Scientist: The target is a DUF4440 domain-containing protein.

Target sequence: MTVHEPHLRPEHTAPEGVEDPAELPEAFARAFNAGDLAAVDRLFEPGAVRVLRPGEVVVGDDRRAATASFLALGIPIRLSPRHTYVHDDLALIIGDYRIVGTTPDGKAVHHEGSATDVARRGPDGRWRYAIDNPPGVDRA

Starting minibinder: MSEEEERMEVIEEILERLKERLSEEEIEKVKNNDPFMRLLYEYGFGNPDRVVELVVEVFKMRR

In silico complex, binder last:
């Protein structure tokens, strides 16, 4: 008697990082649009930096809280990648983002711009955001 | 009653609910850090249950 192991890979465990840094924007958008804070966070290094506004950065729990604020909008993000430049274990990822719509309680929201992000390949060979810079080249 | 006063009342309600889920140190971090207070201020009125769960999730992910 042969027993086939019916191990289906459960989809409830989001992958940590990506194989190709050019995939990070799409992976981010999928996790973000699912409203899944933990899945979004797993695309970031634990010590990743987020630029809140030009010249101001947050890390750790403050970074995660900033992500949670965008999730709380309840509005999908649209990402349009432009360029991914890779050298060794570093990637510069440039793309346009748009969160434009109306919250569930009727508030109009308009967030858009061009992000300049940095990803890094970890010891496991997987790429994660190290610097999340939605303001891009904006001035204060 | 102003909109600002209504938002502050919701913030206090959310903080009281969070005290049942978070440590005193975590509550002080929420109260003293702009990203958390913006989350409570901007989104607490419209969706307080979701905001409570998002804050709890932040602290839960790395414990």
């Amino acid at each position: 008697m042969t027993v086939h192991e019916p191990h289906l890979r459960p989809e409830h465990t989001a992958p940590e990082g990506v194989e190709d840094p050019a995939e990070l924007p799409e992976a981010f958008a999928r996790a973000f649009n699912a409203g899944d804070l933990a899945a979004v966070d797993r695309l970031f290094e634990p010590g990743a930096v987020r630029v809140l506004r030009p010249g101001e950065v947050v890390v750790g729990d403050d970074r995660r809280a900033a992500t949670a604020s965008f999730l709380a909008l309840g509005i999908p993000i649209r990402l349009s990648p432009r360029h991914t430049y890779v050298h060794d274990d570093l990637a510069l990822i440039i793309g346009d983002y748009r969160i434009v719509g109306t919250t569930p309680d009727g508030k109009a929201v308009h967030h858009e711009g061009s992000a300049t992000d940095v990803a890094r390949r970890g010891p496991d060979g997987r790429w994660r955001y190290a610097i999340d810079n939605p303001p891009g080249v904006d001035r204060a | 009653m102003s909109e600002e006063e209504e938002r502050m009342e919701v913030i206090e309600e959310i903080l009281e609910r969070l005290k049942e889920r978070l440590s005193e140190e975590e509550i002080e971090k929420v109260k003293n850090n702009d990203p958390f207070m913006r989350l409570l201020y901007e989104y607490g009125f419209g969706n307080p249950d979701r905001v409570v769960e998002l804050v709890v999730e932040v602290f839960k992910m790395r414990r």

Colleague: All structures and binding effects here are computed predictions, not laboratory measurements.

Scientist: Does binding survive Asn33Phe+Arg50Phe in the binder intact?

Colleague: No, it is predicted to weaken sharply. The binder's loop residue Asn33 lies against target Asp62, and its Arg50 hydrogen-bonds to the backbone of target Gly35. With both replaced, no reliable binding arrangement emerges. Phenylalanine's ring cannot supply that bond, but either change could be responsible.

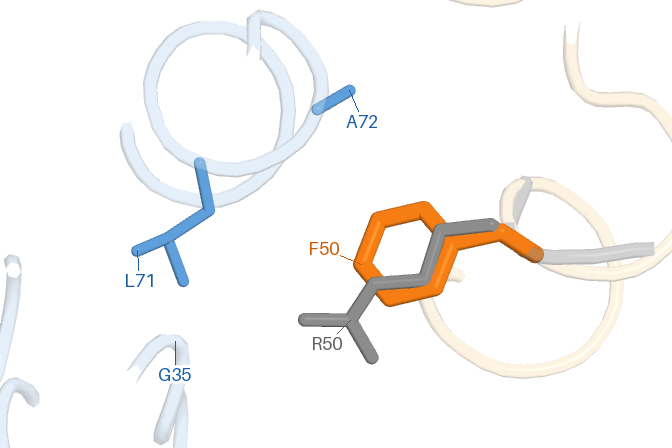
Arg50Phe, overlaid on the earlier pose, with the old side chain gray, the new one orange and target Gly35, Leu71 and Ala72 blue. Each close-up shows one of several predicted models, with close polar atoms joined by dashes; some don't hold up in repeat predictions, and the text doesn't count them.

Scientist: What is the expected outcome of Leu39Val?

Colleague: Probably diminished binding. Leucine on binder helix 3 rests on target Ala68 and Ser69, whereas valine leaves the binder's placement uncertain. The shorter side chain may not reach these small residues.

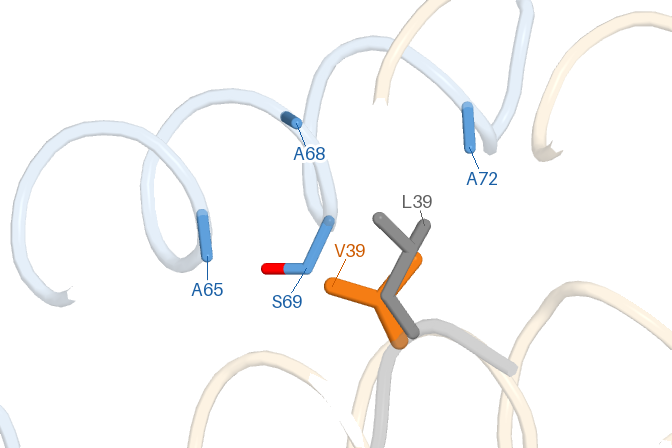
Leu39Val with target Ala65, Ala68, Ser69 and Ala72.

Scientist: Tell me if Glu42Asp compromises binding.

Colleague: No, predicted binding is about the same. Glutamate forms a salt bridge with target Lys107, while the shorter aspartate has no lasting contact, suggesting the bridge contributes little.

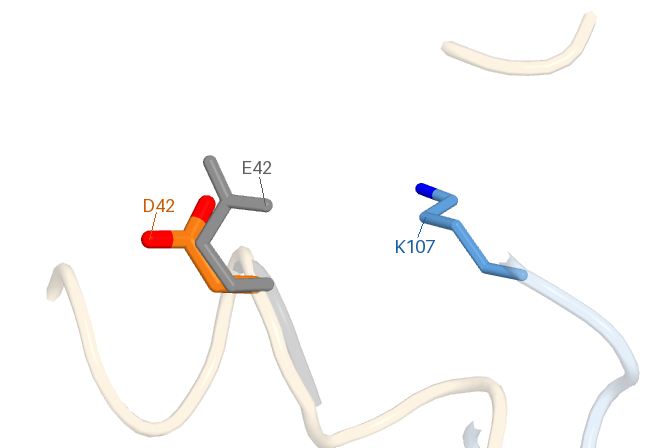
Glu42Asp with target Lys107.

Scientist: Does binding survive Pro35Val+Phe45Leu?

Colleague: Yes, and it is predicted to improve, so both carry forward. On binder helix 3, Val35 keeps proline's contact with target Asp62 and adds Ala65 and Ala66, although binder Asn33 loses touch with that aspartate. Binder position 45 has no consistent contact before or after. Covering the alanines may help, but neither change is tested alone.

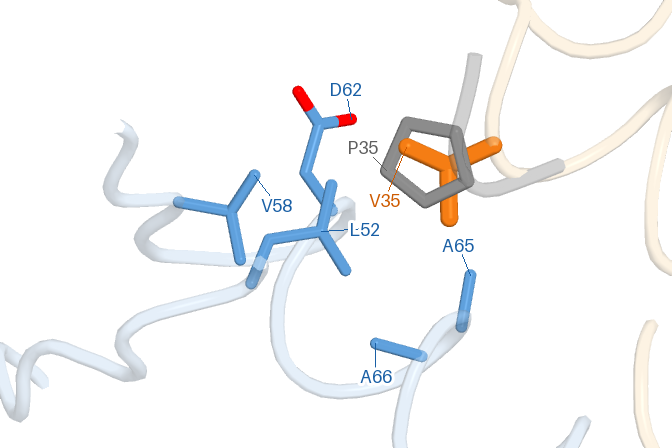
Pro35Val with target Asp62, Ala65 and Ala66.

Scientist: What should we expect from Phe36Ile?

Colleague: Probably weaker binding than the best design so far. The ring lies against target Asp61 and Ala65, while isoleucine only grazes Ala65. Binder Lys29 also loses its salt bridge to target Asp61.

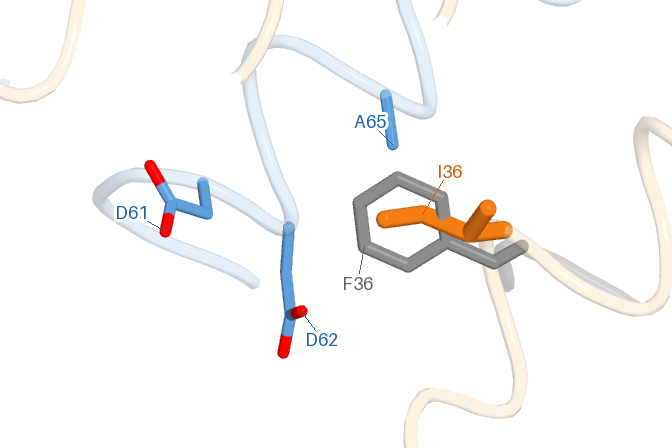
Phe36Ile with target Asp61, Asp62 and Ala65.

Scientist: Tell me if Phe36Leu compromises binding.

Colleague: Yes, severely, in the prediction. The ring's contacts with target Asp61 and Ala65 give way to an uncertain placement. Leucine and isoleucine are both hydrophobic, so the broad, flat ring itself seems to matter.

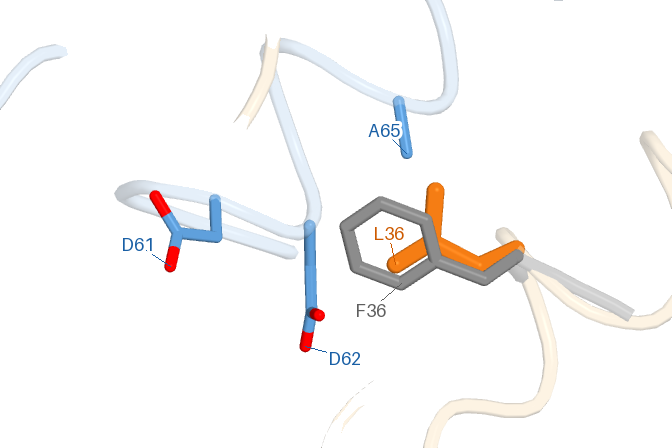
Phe36Leu with target Asp61, Asp62 and Ala65.

Scientist: Does binding survive Leu54Ile intact?

Colleague: No, predicted binding falls steeply. Leucine on binder helix 4 nestles among target Leu37, Ala68, Leu71 and Ala72, but isoleucine yields no convincing complex. Branching next to the backbone may suit both this hydrophobic patch and the helix less well.

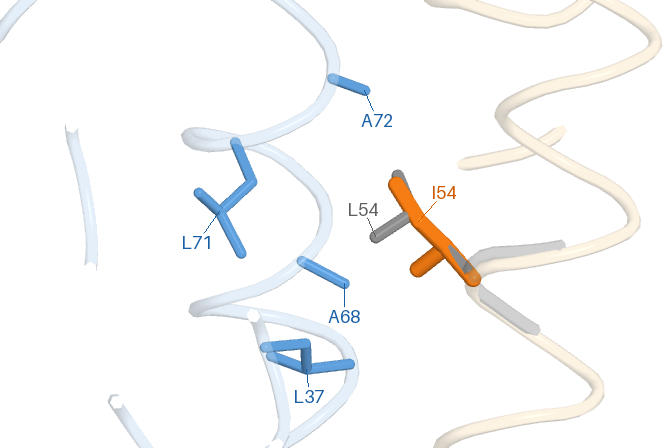
Leu54Ile with target Leu37, Ala68, Leu71 and Ala72.

Scientist: What is the expected outcome of Met61Leu?

Colleague: Probably improved binding, and the change is kept. Both side chains meet target Leu37, Ala38, Asp41 and Arg64, so the contacts don't explain the gain. Perhaps the less flexible leucine costs less to hold in place.

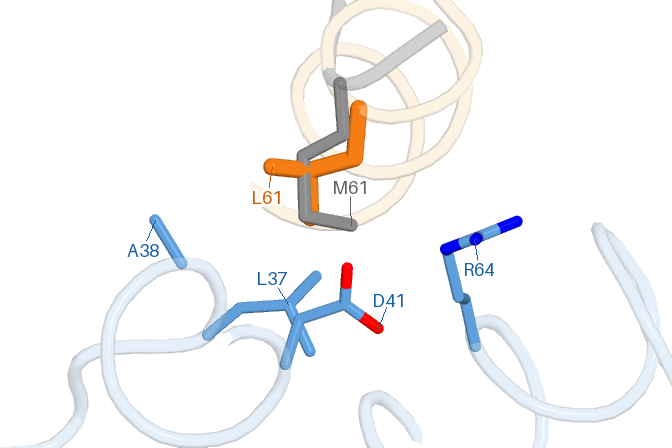
Met61Leu with target Leu37, Ala38, Asp41 and Arg64.

Scientist: Tell me if Val58Ile compromises binding.

Colleague: Yes, modelled binding is far worse. Valine sits against target Asp61 and Arg64. With isoleucine, the binder docks differently, and this position meets target Leu90 and Val118. The original site may lack room for an extra carbon.

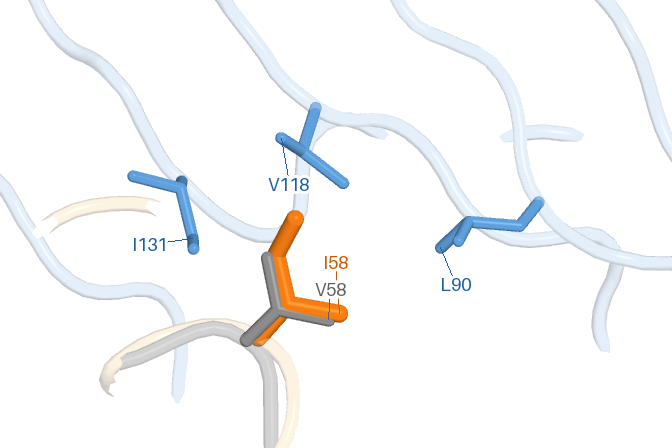
Val58Ile, with the old binder overlaid on the new pose, and target Leu90, Val118 and Ile131.

Scientist: Does binding survive Glu42Arg?

Colleague: Yes, it is predicted to stay essentially intact. Arginine gives up the salt bridge to target Lys107 and finds no regular partner. Tolerance of a reversed charge again suggests that the pairing is dispensable.

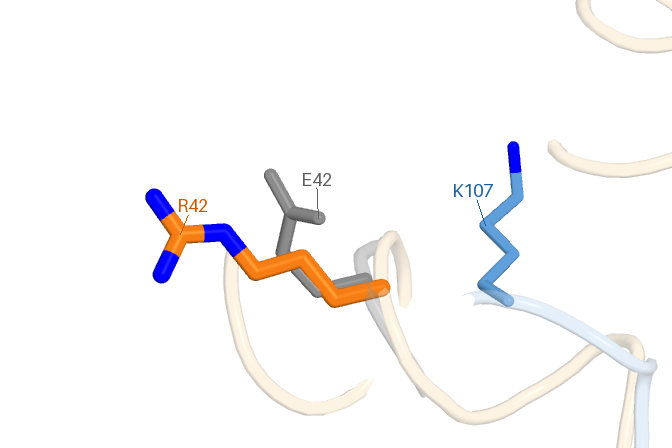
Glu42Arg with target Lys107.

Scientist: What should we expect from Tyr43Asn?

Colleague: Probably stronger binding, making this the best design so far. Tyrosine on binder helix 3 spans target Ser69, Ala72 and Leu73, while asparagine retains only Ala72. Reduced contact doesn't explain a gain, though a small polar group may be easier to accommodate here.

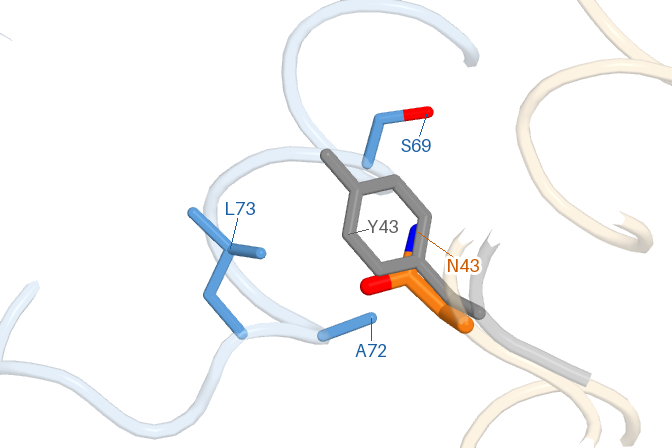
Tyr43Asn with target Ser69, Ala72 and Leu73.

Scientist: Tell me if Phe36Met+Phe59Ile compromises binding.

Colleague: Yes, it is predicted to weaken. Methionine keeps target Ala65 but loses Asp61, and isoleucine loses binder Phe59's faint touch on that aspartate. The binder's Lys29 and Glu42 lose their salt bridges, and its Val35 leaves target Ala66. New polar contacts, from binder Asn47 to target Ala72 and binder Arg63 to target Glu16 and Asp41, apparently don't compensate. This fits a need for the ring at position 36, but the changes aren't separated.

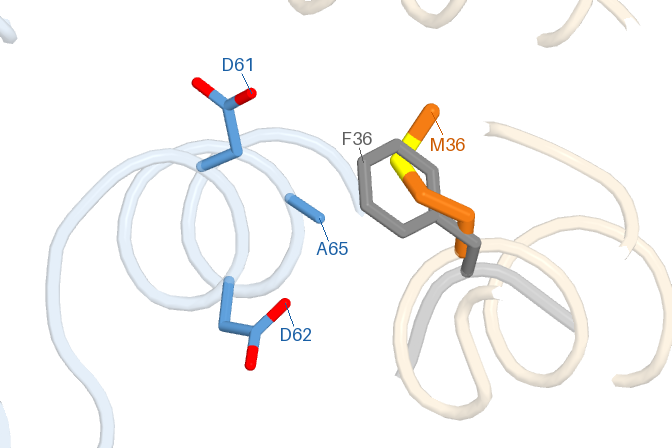
Phe36Met with target Asp61, Asp62 and Ala65.

Scientist: Does binding survive Lys29His intact?

Colleague: Yes, and predicted binding improves, so histidine stays. On binder helix 2, lysine's salt bridge, by now with target Asp62, becomes a hydrogen bond to the same residue. Binder Phe59 also settles against target Asp61, so the shorter side chain may permit a closer fit.

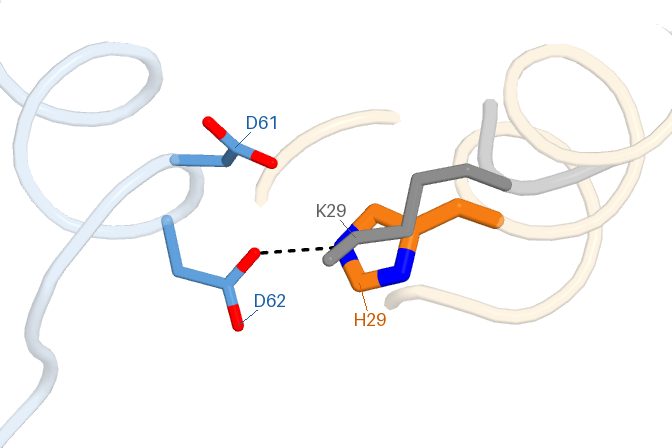
Lys29His with target Asp61 and Asp62.

Scientist: What is the expected outcome of Val58Tyr?

Colleague: Probably much weaker binding. Where valine fits against target Asp61 and Arg64, tyrosine leaves no dependable docking arrangement. As with isoleucine, crowding is a plausible cause.

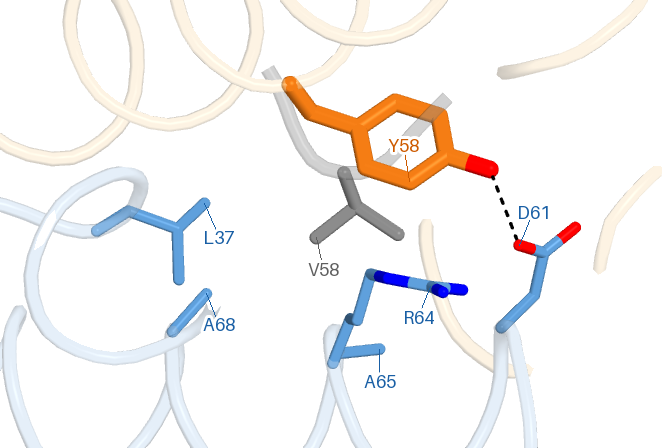
Val58Tyr with target Leu37, Asp61 and Arg64.

Scientist: Tell me if Glu42Asp compromises binding in the current design.

Colleague: No, computed binding stays about level. A hydrogen bond from this residue's backbone to target Lys107 dwindles to a glancing contact, apparently at little cost. Glutamate is retained.

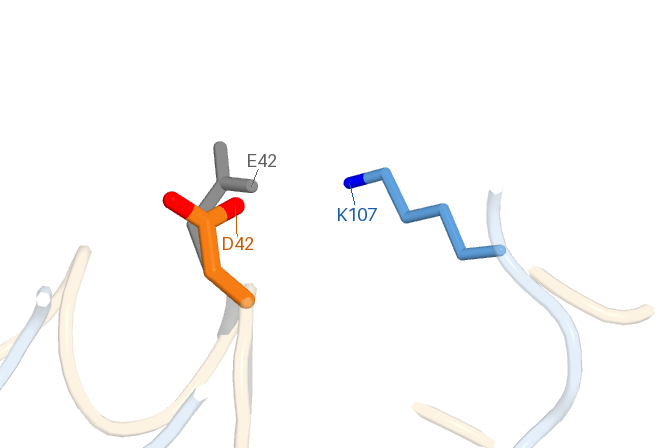
Glu42Asp with target Lys107.

Scientist: Does binding survive Leu54Tyr?

Colleague: Yes, it is predicted to be about unchanged, so leucine stays. Tyrosine preserves the contacts with target Leu37, Ala68 and Ala72, reaches Leu71 and hydrogen-bonds to the Gly35 backbone. The patch seems to have room for this ring, though the additions bring no clear gain.

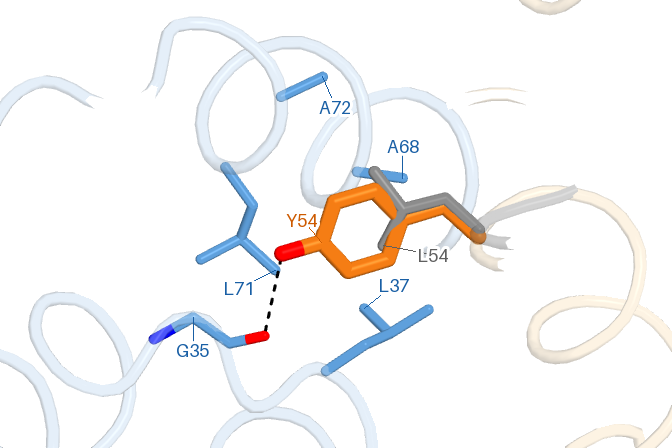
Leu54Tyr with target Gly35, Leu37, Ala68, Leu71 and Ala72.

Scientist: What should we expect from Leu54Pro?

Colleague: Probably a large loss of binding. Proline only brushes target Leu37 and Ala68 and loses Ala72, while binder Arg50 loses its hydrogen bond to target Gly35. Lacking a backbone amide hydrogen, proline may also distort helix 4.

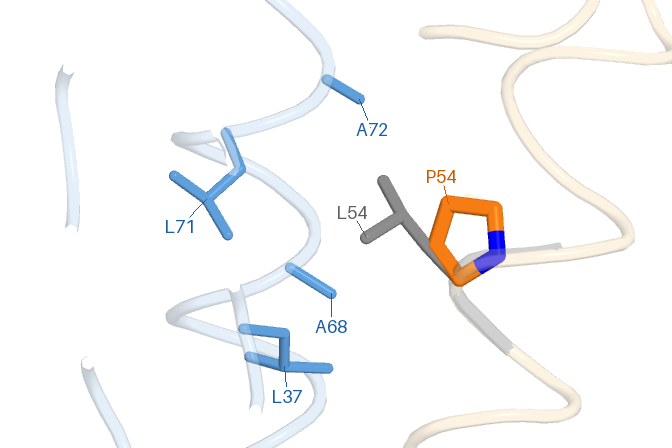
Leu54Pro with target Leu37, Ala68, Leu71 and Ala72.

Scientist: Tell me if Arg62Gly compromises binding.

Colleague: It doesn't; it is predicted to strengthen it, and glycine is kept. Near the binder's C-terminus, arginine forms a salt bridge with target Asp61, whereas glycine only skims Asp61 and Arg64. The contacts don't account for the gain, though removing a long side chain might ease the fit.

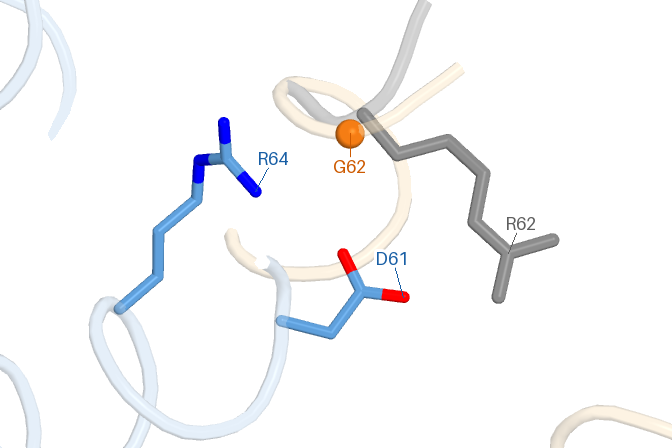
Arg62Gly with target Asp61 and Arg64.

Scientist: Does binding survive Leu54His intact?

Colleague: No, predicted binding is far weaker. The binder shifts, and this position trades target Leu37, Ala68 and Ala72 for Ala65 and Ala66, with hydrogen bonds to Asp62 and Ser69. Histidine may offer too little nonpolar surface for the patch that leucine and tyrosine cover.

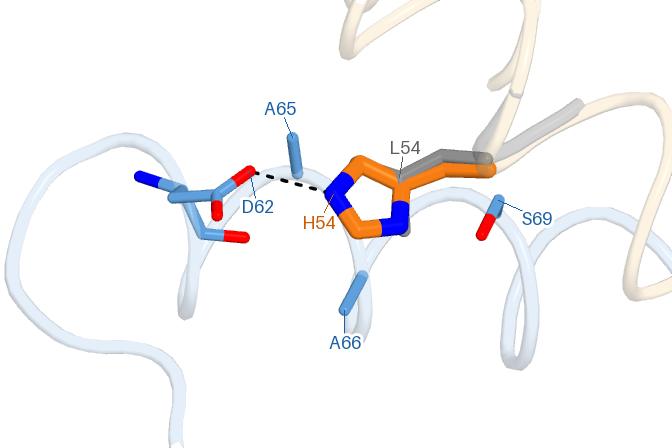
Leu54His, with the old binder overlaid on the new pose, and target Asp62, Ala65, Ala66 and Ser69.

Scientist: Which design is best overall?

Colleague: The one carrying Lys29His+Pro35Val+Tyr43Asn+Phe45Leu+Met61Leu+Arg62Gly. It is predicted to bind far better than the start, with a confidently modelled interface.

Final sequence: MSEEEERMEVIEEILERLKERLSEEEIEHVKNNDVFMRLLYENGLGNPDRVVELVVEVFKLGR

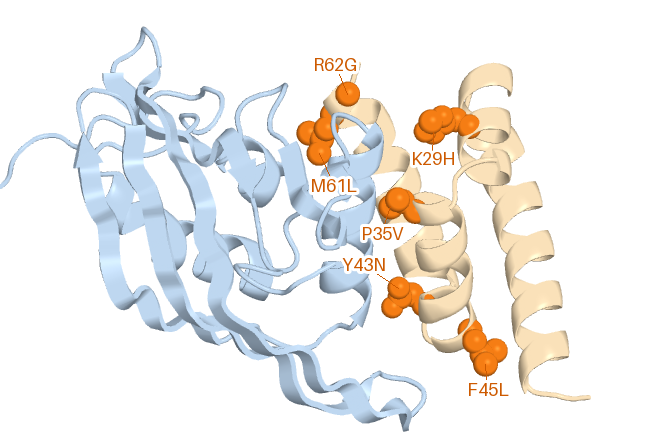
The final complex, with the target pale blue, the binder pale orange and side chains that differ from the start as orange spheres.

Scientist: What does this target want from a binder?

Colleague: The predictions favor closely fitted hydrophobic side chains on binder helices 3 and 4. That means the Phe36 ring on target Asp61 and Ala65, leucine at 39 on target Ala68 and Ser69, and compact valine at 58 on target Asp61 and Arg64. Around target Leu37, they favor leucine or tyrosine at binder position 54 and leucine at 61. Binder Val35 covers target Ala65 and Ala66, though its benefit is seen only alongside Phe45Leu.

Polar binder residues border this core. In the final model, His29 and Asn33 hydrogen-bond to target Asp62, while binder Asn43 and Arg50 bond to the backbones of target Ser69 and Gly35, respectively. Salt bridges from binder positions 29, 42 and 62 appear dispensable, with glycine preferred to arginine at 62.

The predictions argue against losing the binder's ring at 36, shortening 39, enlarging 58, placing isoleucine, proline or histidine at 54, or putting phenylalanine at both 33 and 50.